The starting design was an antibody Fv set against a host attachment protein from Bacteroidota.

Target sequence: MRKRVGIWLDFNEANIIELGAGGKKDVKITTVPSGIEHYHPKGGARSKTPYGPMDQMSEKTYLERRKAQEKAYFKKLMEAVKDADDLFIFGPAEAREGLEKAIRANNNFRPRLWGSERVDYITQNQKVAKVRDFFSERNIF

Starting design: VH: QVQLVQSGAEVKKPGASVKVSCKASGYTDDIENINWVRQAPGQGLEWIGWINFDKGKTKYNEKFKGRVTMTRDTSISTAYMELSRLRSDDTAVYYCATLVLSEDDDGNYWGQGTLVTVSS VL: DIQMTQSPSSLSASVGDRVTITCKASQNIEYLVAWFQQKPGKAPKALIYSTTYLGSGVPSRFSGSGSGTDFTLTISSLQPEDFATYYCQQGYSPPRTFGQGTKLEIK

Predicted structure:
């Protein structure tokens, strides 16, 4: 049986939705946390008007850490779905685009990416329905 | 295994309607969409639309919008395609078809075809 | 609508020949092409799904390749029973569209 998988993702978590035979009622849903740190306070209102080298180095260090965390997140997702045959990804623009780019850059990634779609935040049931609709509408009879 | 058996040939006059049935039998639980395709004599294949067998959702080729209606009756595992306001260029063999993705095998199944002849 | 342009429209070949039939989509359709074989008076039969997936019971001499816009059906060693018309079809976006067909005649 061909494994049809959809991934909804943002930078907090991903939901991996594997369709059962015929795409009917039996779906398997796995949640993968991103592991990404989302908060980096710039400091309080203590009137630090001039920026020092520490502030620039701290912001630069944060951005490099964030980039590494995103890369690790995408690698974790690609590993989690490496045995899928056909893949659909959807969700908010930045996370989805990042995963799409990582997939297309990896010539050894087995699953075939059938499509990538921007979708705002939706319920779990809506995510499942989206994956079912995507594959059923593109099912080659 | 799945089998699709269609209703018999029809002869219609211009302006009439035709309703073709497609009964699925065998291992039908994995059927997602039933597609309808037609082929005019000596011509290629033309997609009409699909109906999701479980939910009844449809998608029609805009060429047929307003003239085609697809329905299904899950209790007898049967899909229907109705084409109204028939014209002579609607003369064709009409097929139902589906792809079944199962644990053991993927199968493409077609009905035997239904010839619809529209003549004055 | 996505147009599928097949070539050639017809060809003749001998038993044992390697035959290729091509299909060009008017836009990127990823991997979502299928190939069908149709003999006179019969329903079409799917040979290949999603560019490369061989249909159940289809001989291994049939194969498919390509991605994006350019797709190929290959018969590695033509057999007498391969006399038929072949169609490509895109499943990427409604309306689903077929190529105009390729009539394969065996010398």
């Amino acid at each position: 049986m061909r494994k049809r998988v959809g991934i909804w993702l943002d930078f907090n978590e991903a939901n991996i939705i594997e369709l059962g035979a015929g795409g009917k009622k039996d779906v398997k849903i796995t949640t993968v946390p991103s592991g990404i740190e989302h908060y980096h306070p710039k400091g309080g209102a203590r009137s630090k008007t001039p920026y020092g080298p520490m502030d620039q180095m701290s912001e630069k260090t944060y951005l490099e850490r964030r980039k590494a965390q995103e890369k690790a997140y995408f690698k974790k997702l690609m590993e989690a779905v490496k045995d899928a045959d056909d893949l659909f990804i959807f969700g908010p623009a930045e996370a989805r685009e990042g995963l799409e780019k990582a997939i297309r850059a990896n010539n050894n990634f087995r699953p075939r990416l059938w499509g990538s779609e921007r979708v705002d935040y939706i319920t779990q049931n809506q995510k499942v329905a989206k994956v079912r609709d995507f594959f059923s509408e593109r099912n080659i009879f | 295994q799945v089998q699709l058996v269609q209703s018999g040939a029809e002869v219609k006059k211009p302006g009439a309607s035709v309703k073709v049935s497609c009964k699925a039998s065998g291992y039908t639980d994995d059927i997602e969409n039933i597609n309808w395709v037609r082929q005019a004599p000596g011509q290629g294949l033309e997609w009409i639309g699909w109906i999701n067998f479980d939910k009844g959702k449809t998608k029609y080729n805009e060429k047929f919008k307003g003239r085609v209606t697809m329905t299904r009756d899950t209790s007898i595992s049967t899909a229907y395609m109705e084409l109204s306001r028939l014209r002579s260029d609607d003369t064709a063999v009409y097929y139902c078809a589906t792809l079944v993705l199962s644990e053991d095998d993927d199968g493409n199944y077609w009905g035997q075809g239904t010839l619809v002849t529209v003549s004055s | 609508d996505i147009q599928m342009t097949q070539s050639p429209s017809s060809l003749s070949a001998s038993v044992g020949d390697r035959v290729t039939i091509t299909c060009k989509a008017s836009q990127n359709i990823e991997y979502l092409v299928a190939w069908f074989q149709q003999k006179p008076g019969k329903a079409p039969k799917a040979l290949i799904y999603s560019t490369t997936y061989l249909g159940s019971g289809v001989p291994s001499r049939f194969s498919g390749s390509g991605s994006g816009t350019d797709f190929t059906l290959t018969i590695s060693s033509l057999q007498p029973e391969d006399f038929a018309t072949y169609y490509c079809q895109q499943g990427y976006s409604p309306p689903r569209t077929f190529g105009q067909g390729t009539k394969l005649e065996i010398k």

Binder residues are marked HC (heavy chain) or LC (light chain) and numbered sequentially along each chain. Unmarked residues belong to the target. All structures and effects on binding were computed, not measured, with each outcome resting on a model's assessment of the predicted interface.

The target's C-terminal tail lay between the two variable domains. Its last residue, Phe141, was surrounded by HC Asn35, HC Leu99, LC Arg96 and several framework side chains. Just before the tail, Glu137 formed a salt bridge with HC Lys57. The light chain covered a neighbouring patch, with LC Leu32 against Trp114 and Arg138, and LC Tyr53 against Arg2, Asp86 and Arg112. Each trial was built on the best design so far, the incumbent, and compared with it.

## Trial 1: HC 31, LC 32 and LC 91

Swapping HC Ile31 to Phe, LC Leu32 to Phe and LC Gly91 to Asn was predicted to impair binding severely. The variant could not be placed reliably, so its contacts were unknown. All three swaps added bulk: at a backbone hydrogen bond to Lys24, against Trp114 and Arg138, and beside the tail, respectively. Crowding was plausible, but no single swap could be blamed.

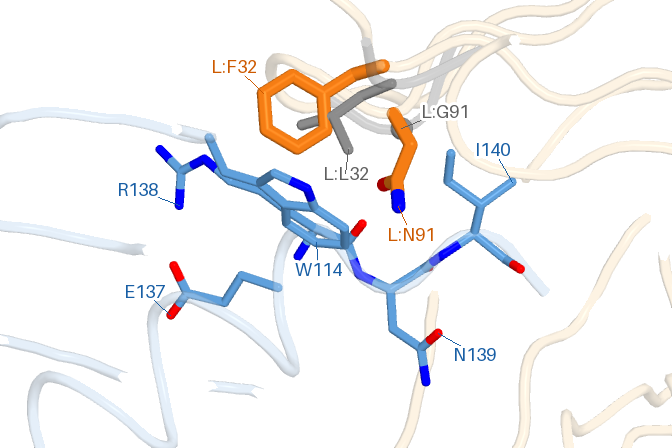
LC Leu32 to Phe and LC Gly91 to Asn, laid onto the earlier pose near Trp114 and Glu137 to Ile140, with old side chains gray, new ones orange and target residues blue. Here and below, any dashes link polar atoms that lie close in one sampled model; the text counts only contacts that most of the models share.

## Trial 2: LC 32

With LC Leu32 changed to Ile, the design was predicted to bind more tightly. Both side chains rested on Trp114 and Arg138, so the contacts did not explain the gain. Isoleucine has the same size as leucine but branches closer to the backbone, and may have fitted better against the indole ring and the arginine's aliphatic stem. This variant became the incumbent.

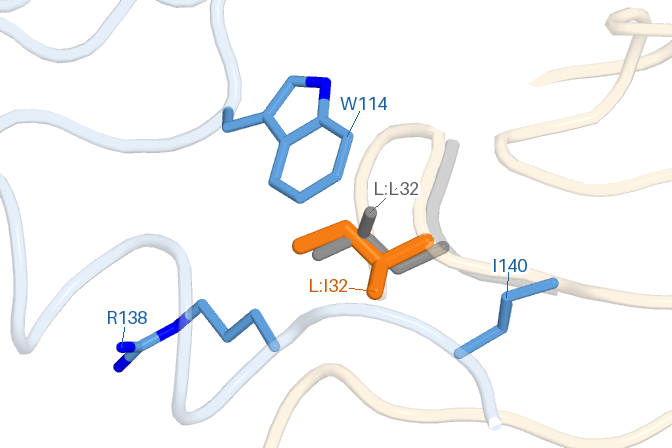
LC Leu32 to Ile, with Trp114, Arg138 and Ile140.

## Trial 3: HC 103, LC 50 and LC 96

HC Glu103 to Asp, LC Ser50 to Ala and LC Arg96 to Lys together improved the modelled interface. HC Asp103, like the glutamate, only grazed Met1 and Ala21. LC Ala50 kept the backbone hydrogen bond to Arg112 and the packing on Trp114, neither of which needed a hydroxyl. LC Lys96 still donated hydrogen bonds to the backbone of Glu137 and Asn139, but gave up the arginine's packing on Phe141.

The surroundings of Phe141 shifted as well. HC Val37 and HC Trp47 lost contact with it, and LC Gln89 replaced HC Asn108 in bonding to its backbone. The slimmer lysine may have let the tail settle differently, although the credit could not be divided. All three swaps were carried forward.

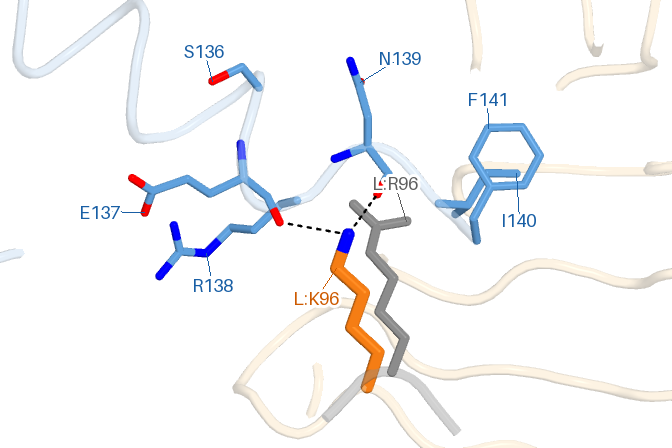
LC Arg96 to Lys, with target residues Ser136 to Phe141.

## Trial 4: HC 101, HC 108 and LC 50

Weaker binding was predicted when HC Leu101 was swapped to His, HC Asn108 to Ser and LC Ala50 to Ser. HC His101 still lay against Arg4 but lacked the leucine's main-chain hydrogen bond with Gly22, suggesting that the loop had shifted. HC Ser108 scarcely reached Phe141, where the asparagine had packed, while LC Ser50 kept the alanine's contacts. The incumbent stood.

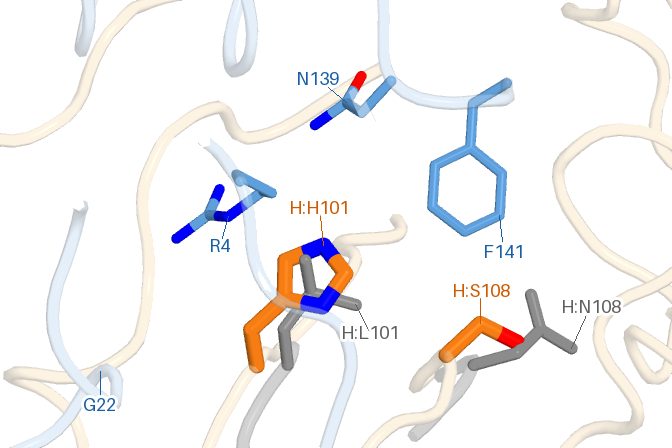
HC Leu101 to His and HC Asn108 to Ser, with Arg4, Gly22, Asn139 and Phe141.

## Trial 5: HC 99, LC 50 and LC 52

The modelled interface deteriorated sharply with HC Leu99 to Arg, LC Ala50 to Ser and LC Thr52 to Asp. HC Arg99 gained a hydrogen bond to Asn139 and packed on Ile140 instead of Phe141. LC Asp52 turned a hydrogen bond with Arg112 into a salt bridge.

Against these gains, LC Ser50 and LC Glu30 came off Trp114, LC Tyr53 lost its hydrogen bond to Asp86, and HC Asp106 lost a salt bridge to Arg2. The new charge pair may not have compensated for this loosening. None of the swaps was kept.

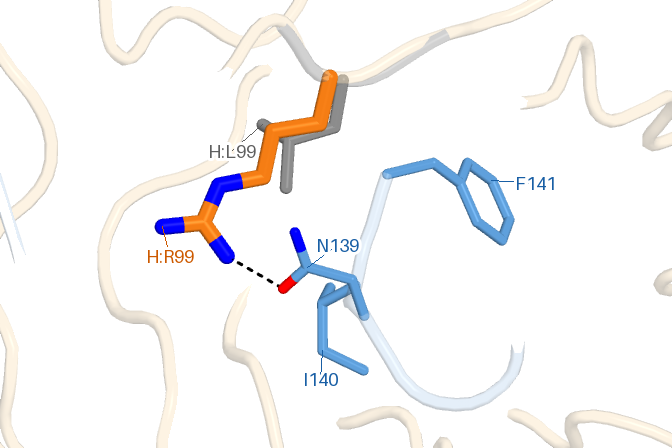
HC Leu99 to Arg, with Asn139, Ile140 and Phe141.

## Trial 6: LC 91

The single swap of LC Gly91 to Arg was predicted to weaken binding greatly, and it was discarded. The glycine had sat at the edge of contact with Glu137 and Arg138, whereas the variant had no dependable pose. Together with the asparagine of trial 1, this suggested that the position had little room for a side chain, or needed glycine's backbone freedom.

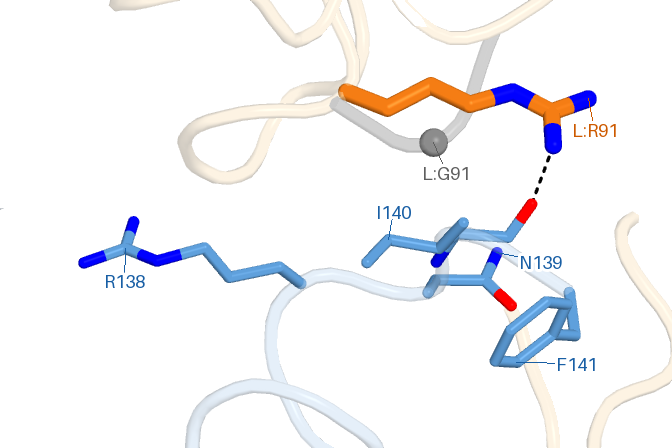
LC Gly91 to Arg, with target residues Arg138 to Phe141.

## Trial 7: HC 32, HC 103 and LC 92

Combining HC Glu32 to Thr, HC Asp103 to Glu and LC Tyr92 to Pro brought a large predicted loss of binding. The variant's placement was too uncertain for contacts to be read. Both heavy-chain residues had been peripheral, and glutamate at HC 103 had been tolerated earlier. LC Tyr92, however, had bonded to Arg138 through its backbone, which proline could have distorted. That suspicion was not tested separately, and the incumbent remained.

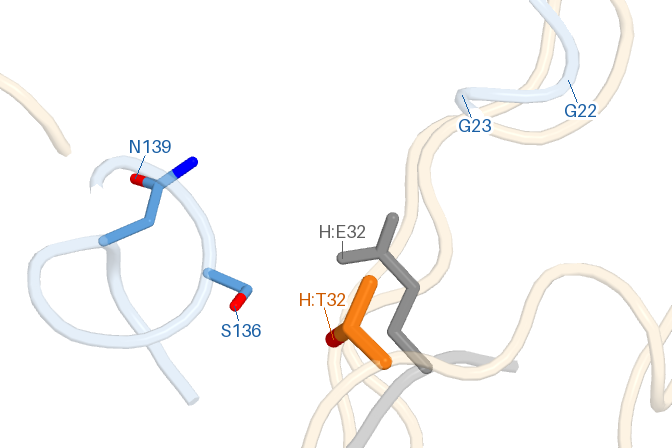
HC Glu32 to Thr, with Gly22, Gly23, Ser136 and Asn139.

## Trial 8: HC 29, HC 98 and LC 50

A variant carrying HC Asp29 to Glu, HC Thr98 to Arg and LC Ala50 to Phe was predicted to bind far more weakly. HC Glu29 lost the backbone hydrogen bond to Lys24, and HC Arg98 found no lasting partner. LC Phe50 lay against Arg2 and Ile140, abandoning Arg112 and Trp114.

Elsewhere, the heavy chain lost contacts with Ser136, Glu137 and Asn139. A ring too large for the alanine's site could have displaced the binder, though the other swaps may have contributed. The variant was set aside.

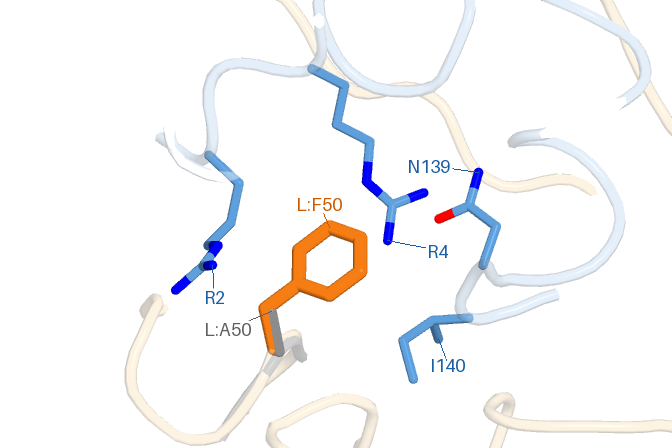
LC Ala50 to Phe, with the old binder laid onto the new pose, near Arg2, Arg4, Asn139 and Ile140.

## Trial 9: HC 31, LC 49 and LC 50

HC Ile31 to Leu, LC Tyr49 to Met and LC Ala50 to Glu were together predicted to impair binding heavily. HC Leu31 made a backbone hydrogen bond to Lys24. LC Met49 stayed on Ile140 but lost the tyrosine's hydrogen bond and packing with Arg2. LC Glu50 formed salt bridges with Arg2 and Arg4, yet also came close to the like-charged Asp86, and LC Tyr53 lost its packing on Asp86 and its bond to Arg112.

Although rich in arginine, this patch held an acid too, and may have been a poor site for another carboxylate. The incumbent was retained.

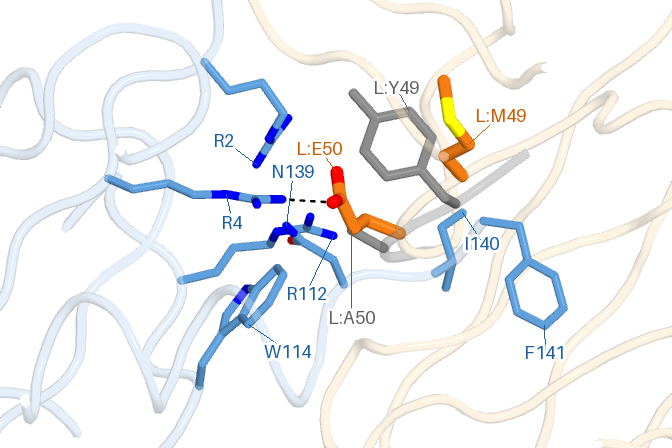
LC Ala50 to Glu and LC Tyr49 to Met, with Arg2, Arg4, Arg112, Trp114 and Asn139 to Phe141.

## Trial 10: HC 101, HC 103 and LC 50

After HC Leu101 to Phe, HC Asp103 to Asn and LC Ala50 to Lys, predicted binding fell steeply. No trustworthy arrangement of the complex emerged, and the swaps were dropped. The lysine would have brought length and positive charge near Arg2 and Arg112, and the phenylalanine a bulky ring beside Arg4. Aromatic, acidic and basic replacements at LC 50 had now all accompanied large losses, which pointed to size as a shared problem, although none was tested alone.

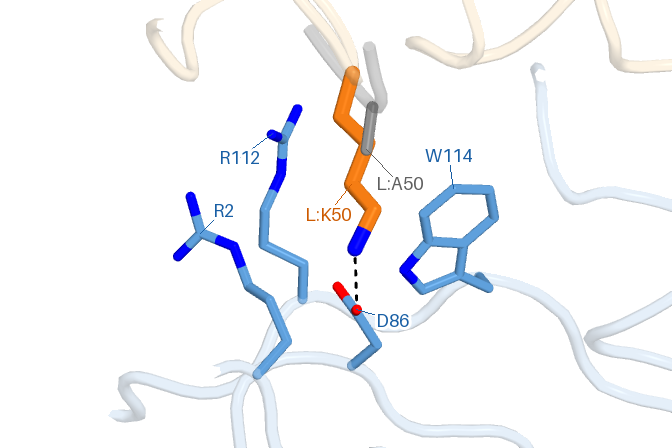
LC Ala50 to Lys, with Arg2, Asp86, Arg112 and Trp114.

## Trial 11: HC 102

Changing HC Ser102 to Thr left predicted binding essentially unchanged. Both residues merely brushed Met1 and Ala21, so the added methyl group apparently had little to pack against. The incumbent kept its serine.

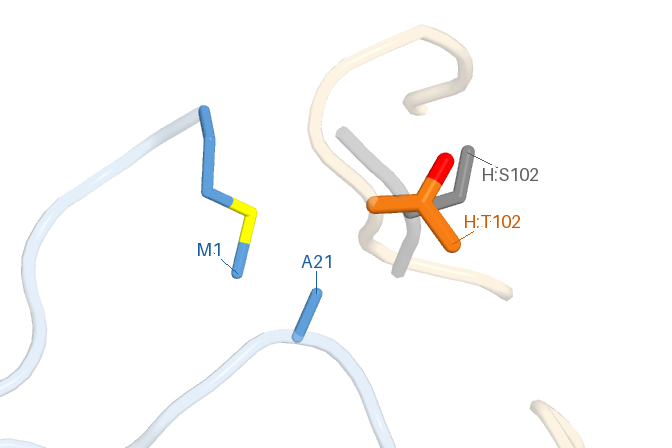
HC Ser102 to Thr, with Met1 and Ala21.

## Trial 12: HC 108

HC Asn108 to Ser made no appreciable difference to the modelled interface and was not adopted. The shorter side chain largely withdrew from Phe141, so that contact appeared dispensable. This suggested that the loss in trial 4 came from HC His101, LC Ser50 or the combination of swaps.

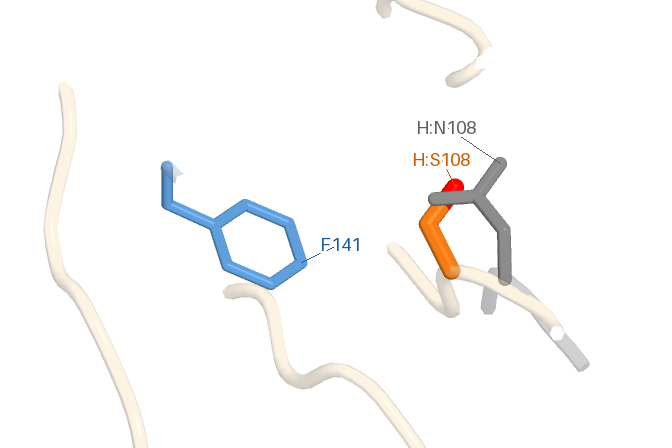
HC Asn108 to Ser, with Phe141.

## Trial 13: HC 35, HC 99 and HC 102

Swapping HC Asn35 to Gly, HC Leu99 to Arg and HC Ser102 to Thr was predicted to improve binding. HC Gly35 gave up most of the asparagine's contact with Phe141. HC Arg99 hydrogen-bonded to Asn139 and packed along Asn139, Ile140 and Phe141, making use of both its polar tip and its long stem. HC Thr102 now rested on Gly22, and HC Asn33 gained a further bond to Ser136, while LC Gln89 released Phe141.

The same arginine had missed Phe141 in trial 5. Removing the side chain at HC 35 may have made room for it, but the light-chain swaps of that trial were also absent, so this remained an inference. The variant became the incumbent.

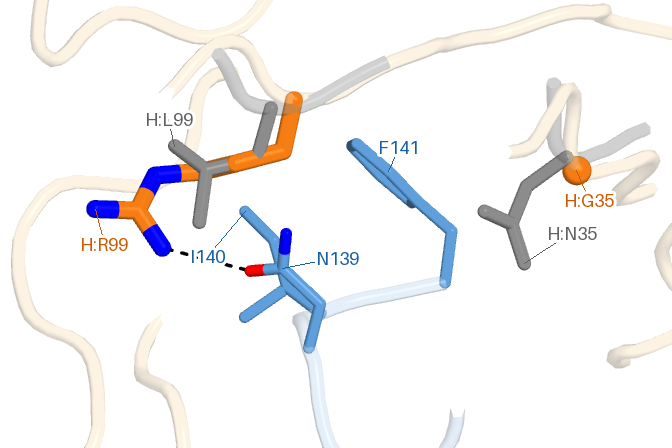
HC Leu99 to Arg and HC Asn35 to Gly, with Asn139, Ile140 and Phe141.

## Trial 14: LC 53

On its own, LC Tyr53 to Lys caused a marked deterioration of the modelled interface. The tyrosine had packed on Arg2, Asp86 and Arg112 and hydrogen-bonded to the last two. The lysine kept only the packing on Arg2 and brought its charge near Arg110. A neutral ring with a hydroxyl seemed much better suited to this surface of mixed charge, and the tyrosine stayed.

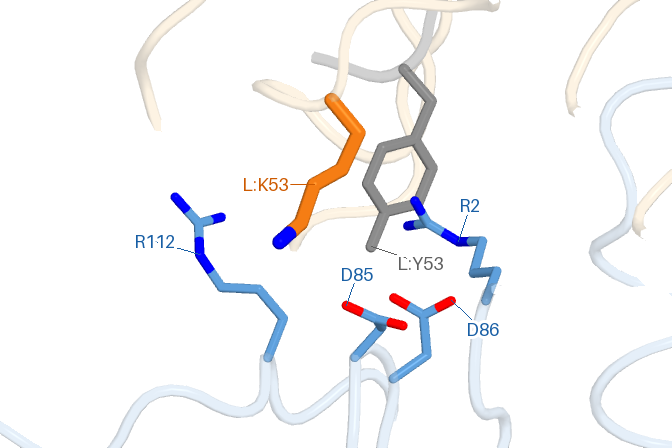
LC Tyr53 to Lys, with Arg2, Asp85, Asp86 and Arg112.

## Trial 15: HC 108, LC 53 and LC 89

The design was predicted to bind much more weakly with HC Asn108 to Arg, LC Tyr53 to Asn and LC Gln89 to Ile. HC Arg108 held no stable contact, and LC Asn53 offered only a hydrogen bond to Arg2. LC Ile89 gained packing on Ile140, but HC Asn33 lost its bonds to Ser136. Since asparagine is uncharged, the result was consistent with the missing tyrosine mattering beyond any repulsion in trial 14, though the accompanying swaps prevented a firm conclusion. The incumbent held.

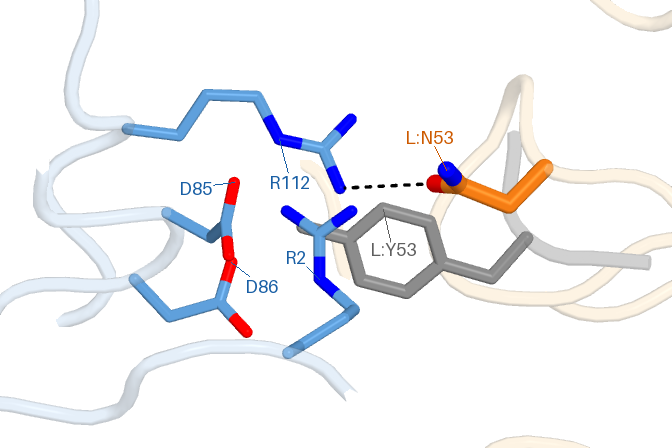
LC Tyr53 to Asn, with Arg2, Asp85, Asp86 and Arg112.

## Trial 16: HC 108

When HC Asn108 to Ser was made on the newer incumbent, predicted binding stayed about level. This time the serine packed on Phe141, as the asparagine had. A salt bridge between HC Lys55 and Asp133 disappeared without evident cost, so its loss in trials 14 and 15 was unlikely to explain those outcomes. The asparagine was retained.

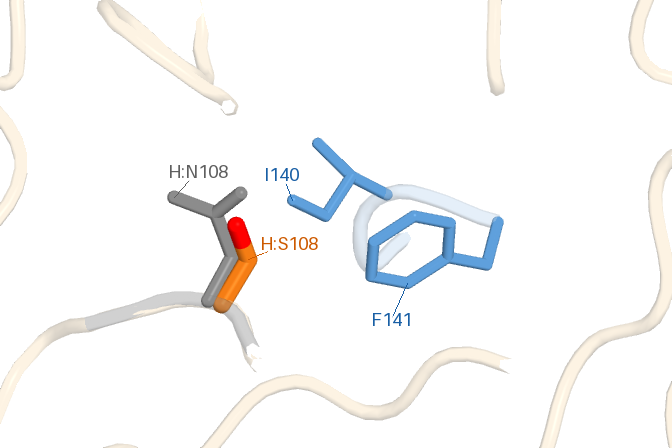
HC Asn108 to Ser, with Ile140 and Phe141.

## The final design

The best design overall came from trial 13. It carried HC Gly35, Arg99, Thr102 and Asp103, together with LC Ile32, Ala50 and Lys96. Its interface was modelled with confidence, and it was predicted to bind far more tightly than the starting design.

Final design: VH: QVQLVQSGAEVKKPGASVKVSCKASGYTDDIENIGWVRQAPGQGLEWIGWINFDKGKTKYNEKFKGRVTMTRDTSISTAYMELSRLRSDDTAVYYCATRVLTDDDDGNYWGQGTLVTVSS VL: DIQMTQSPSSLSASVGDRVTITCKASQNIEYIVAWFQQKPGKAPKALIYATTYLGSGVPSRFSGSGSGTDFTLTISSLQPEDFATYYCQQGYSPPKTFGQGTKLEIK

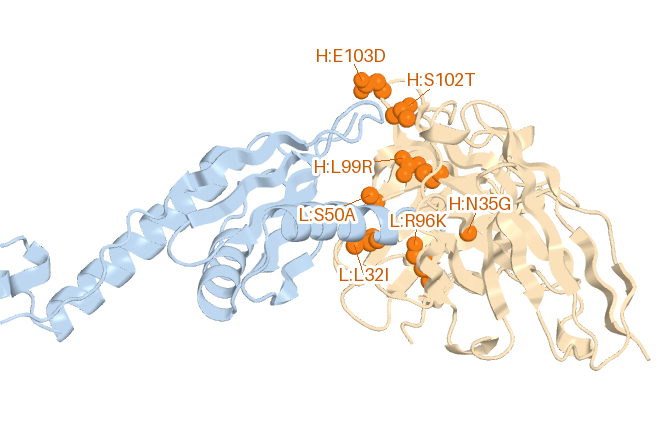
The whole final complex, with the target pale blue, the binder pale orange and side chains that differ from the start as orange spheres.

## What the predictions favored

The predictions favored a binder that enclosed the target's tail between its two domains. Phe141 lay among HC Trp50, HC Ala97, HC Trp110 and LC Phe36, while LC Lys96 bonded to the tail's backbone and HC Arg99, accompanied by glycine at HC 35, ran alongside it. HC Asn33 and HC Lys57 supplied polar partners for Ser136 and Glu137.

On the neighbouring patch, the clearest preferences were a branched aliphatic isoleucine at LC 32, against Trp114 and Arg138, and tyrosine at LC 53, spanning Arg2, Asp86 and Arg112. Small residues were favored at LC 50 and LC 91, whereas HC 102 and HC 108 tolerated conservative swaps.

The changes to avoid were replacing LC Tyr53 and enlarging LC Gly91. Less certainly, because they came with other swaps, the predictions also disfavored large residues at LC 50, rings at HC 101 and proline at LC 92. New salt bridges to the target's arginines did not rescue variants in which the surrounding packing and hydrogen bonds were lost.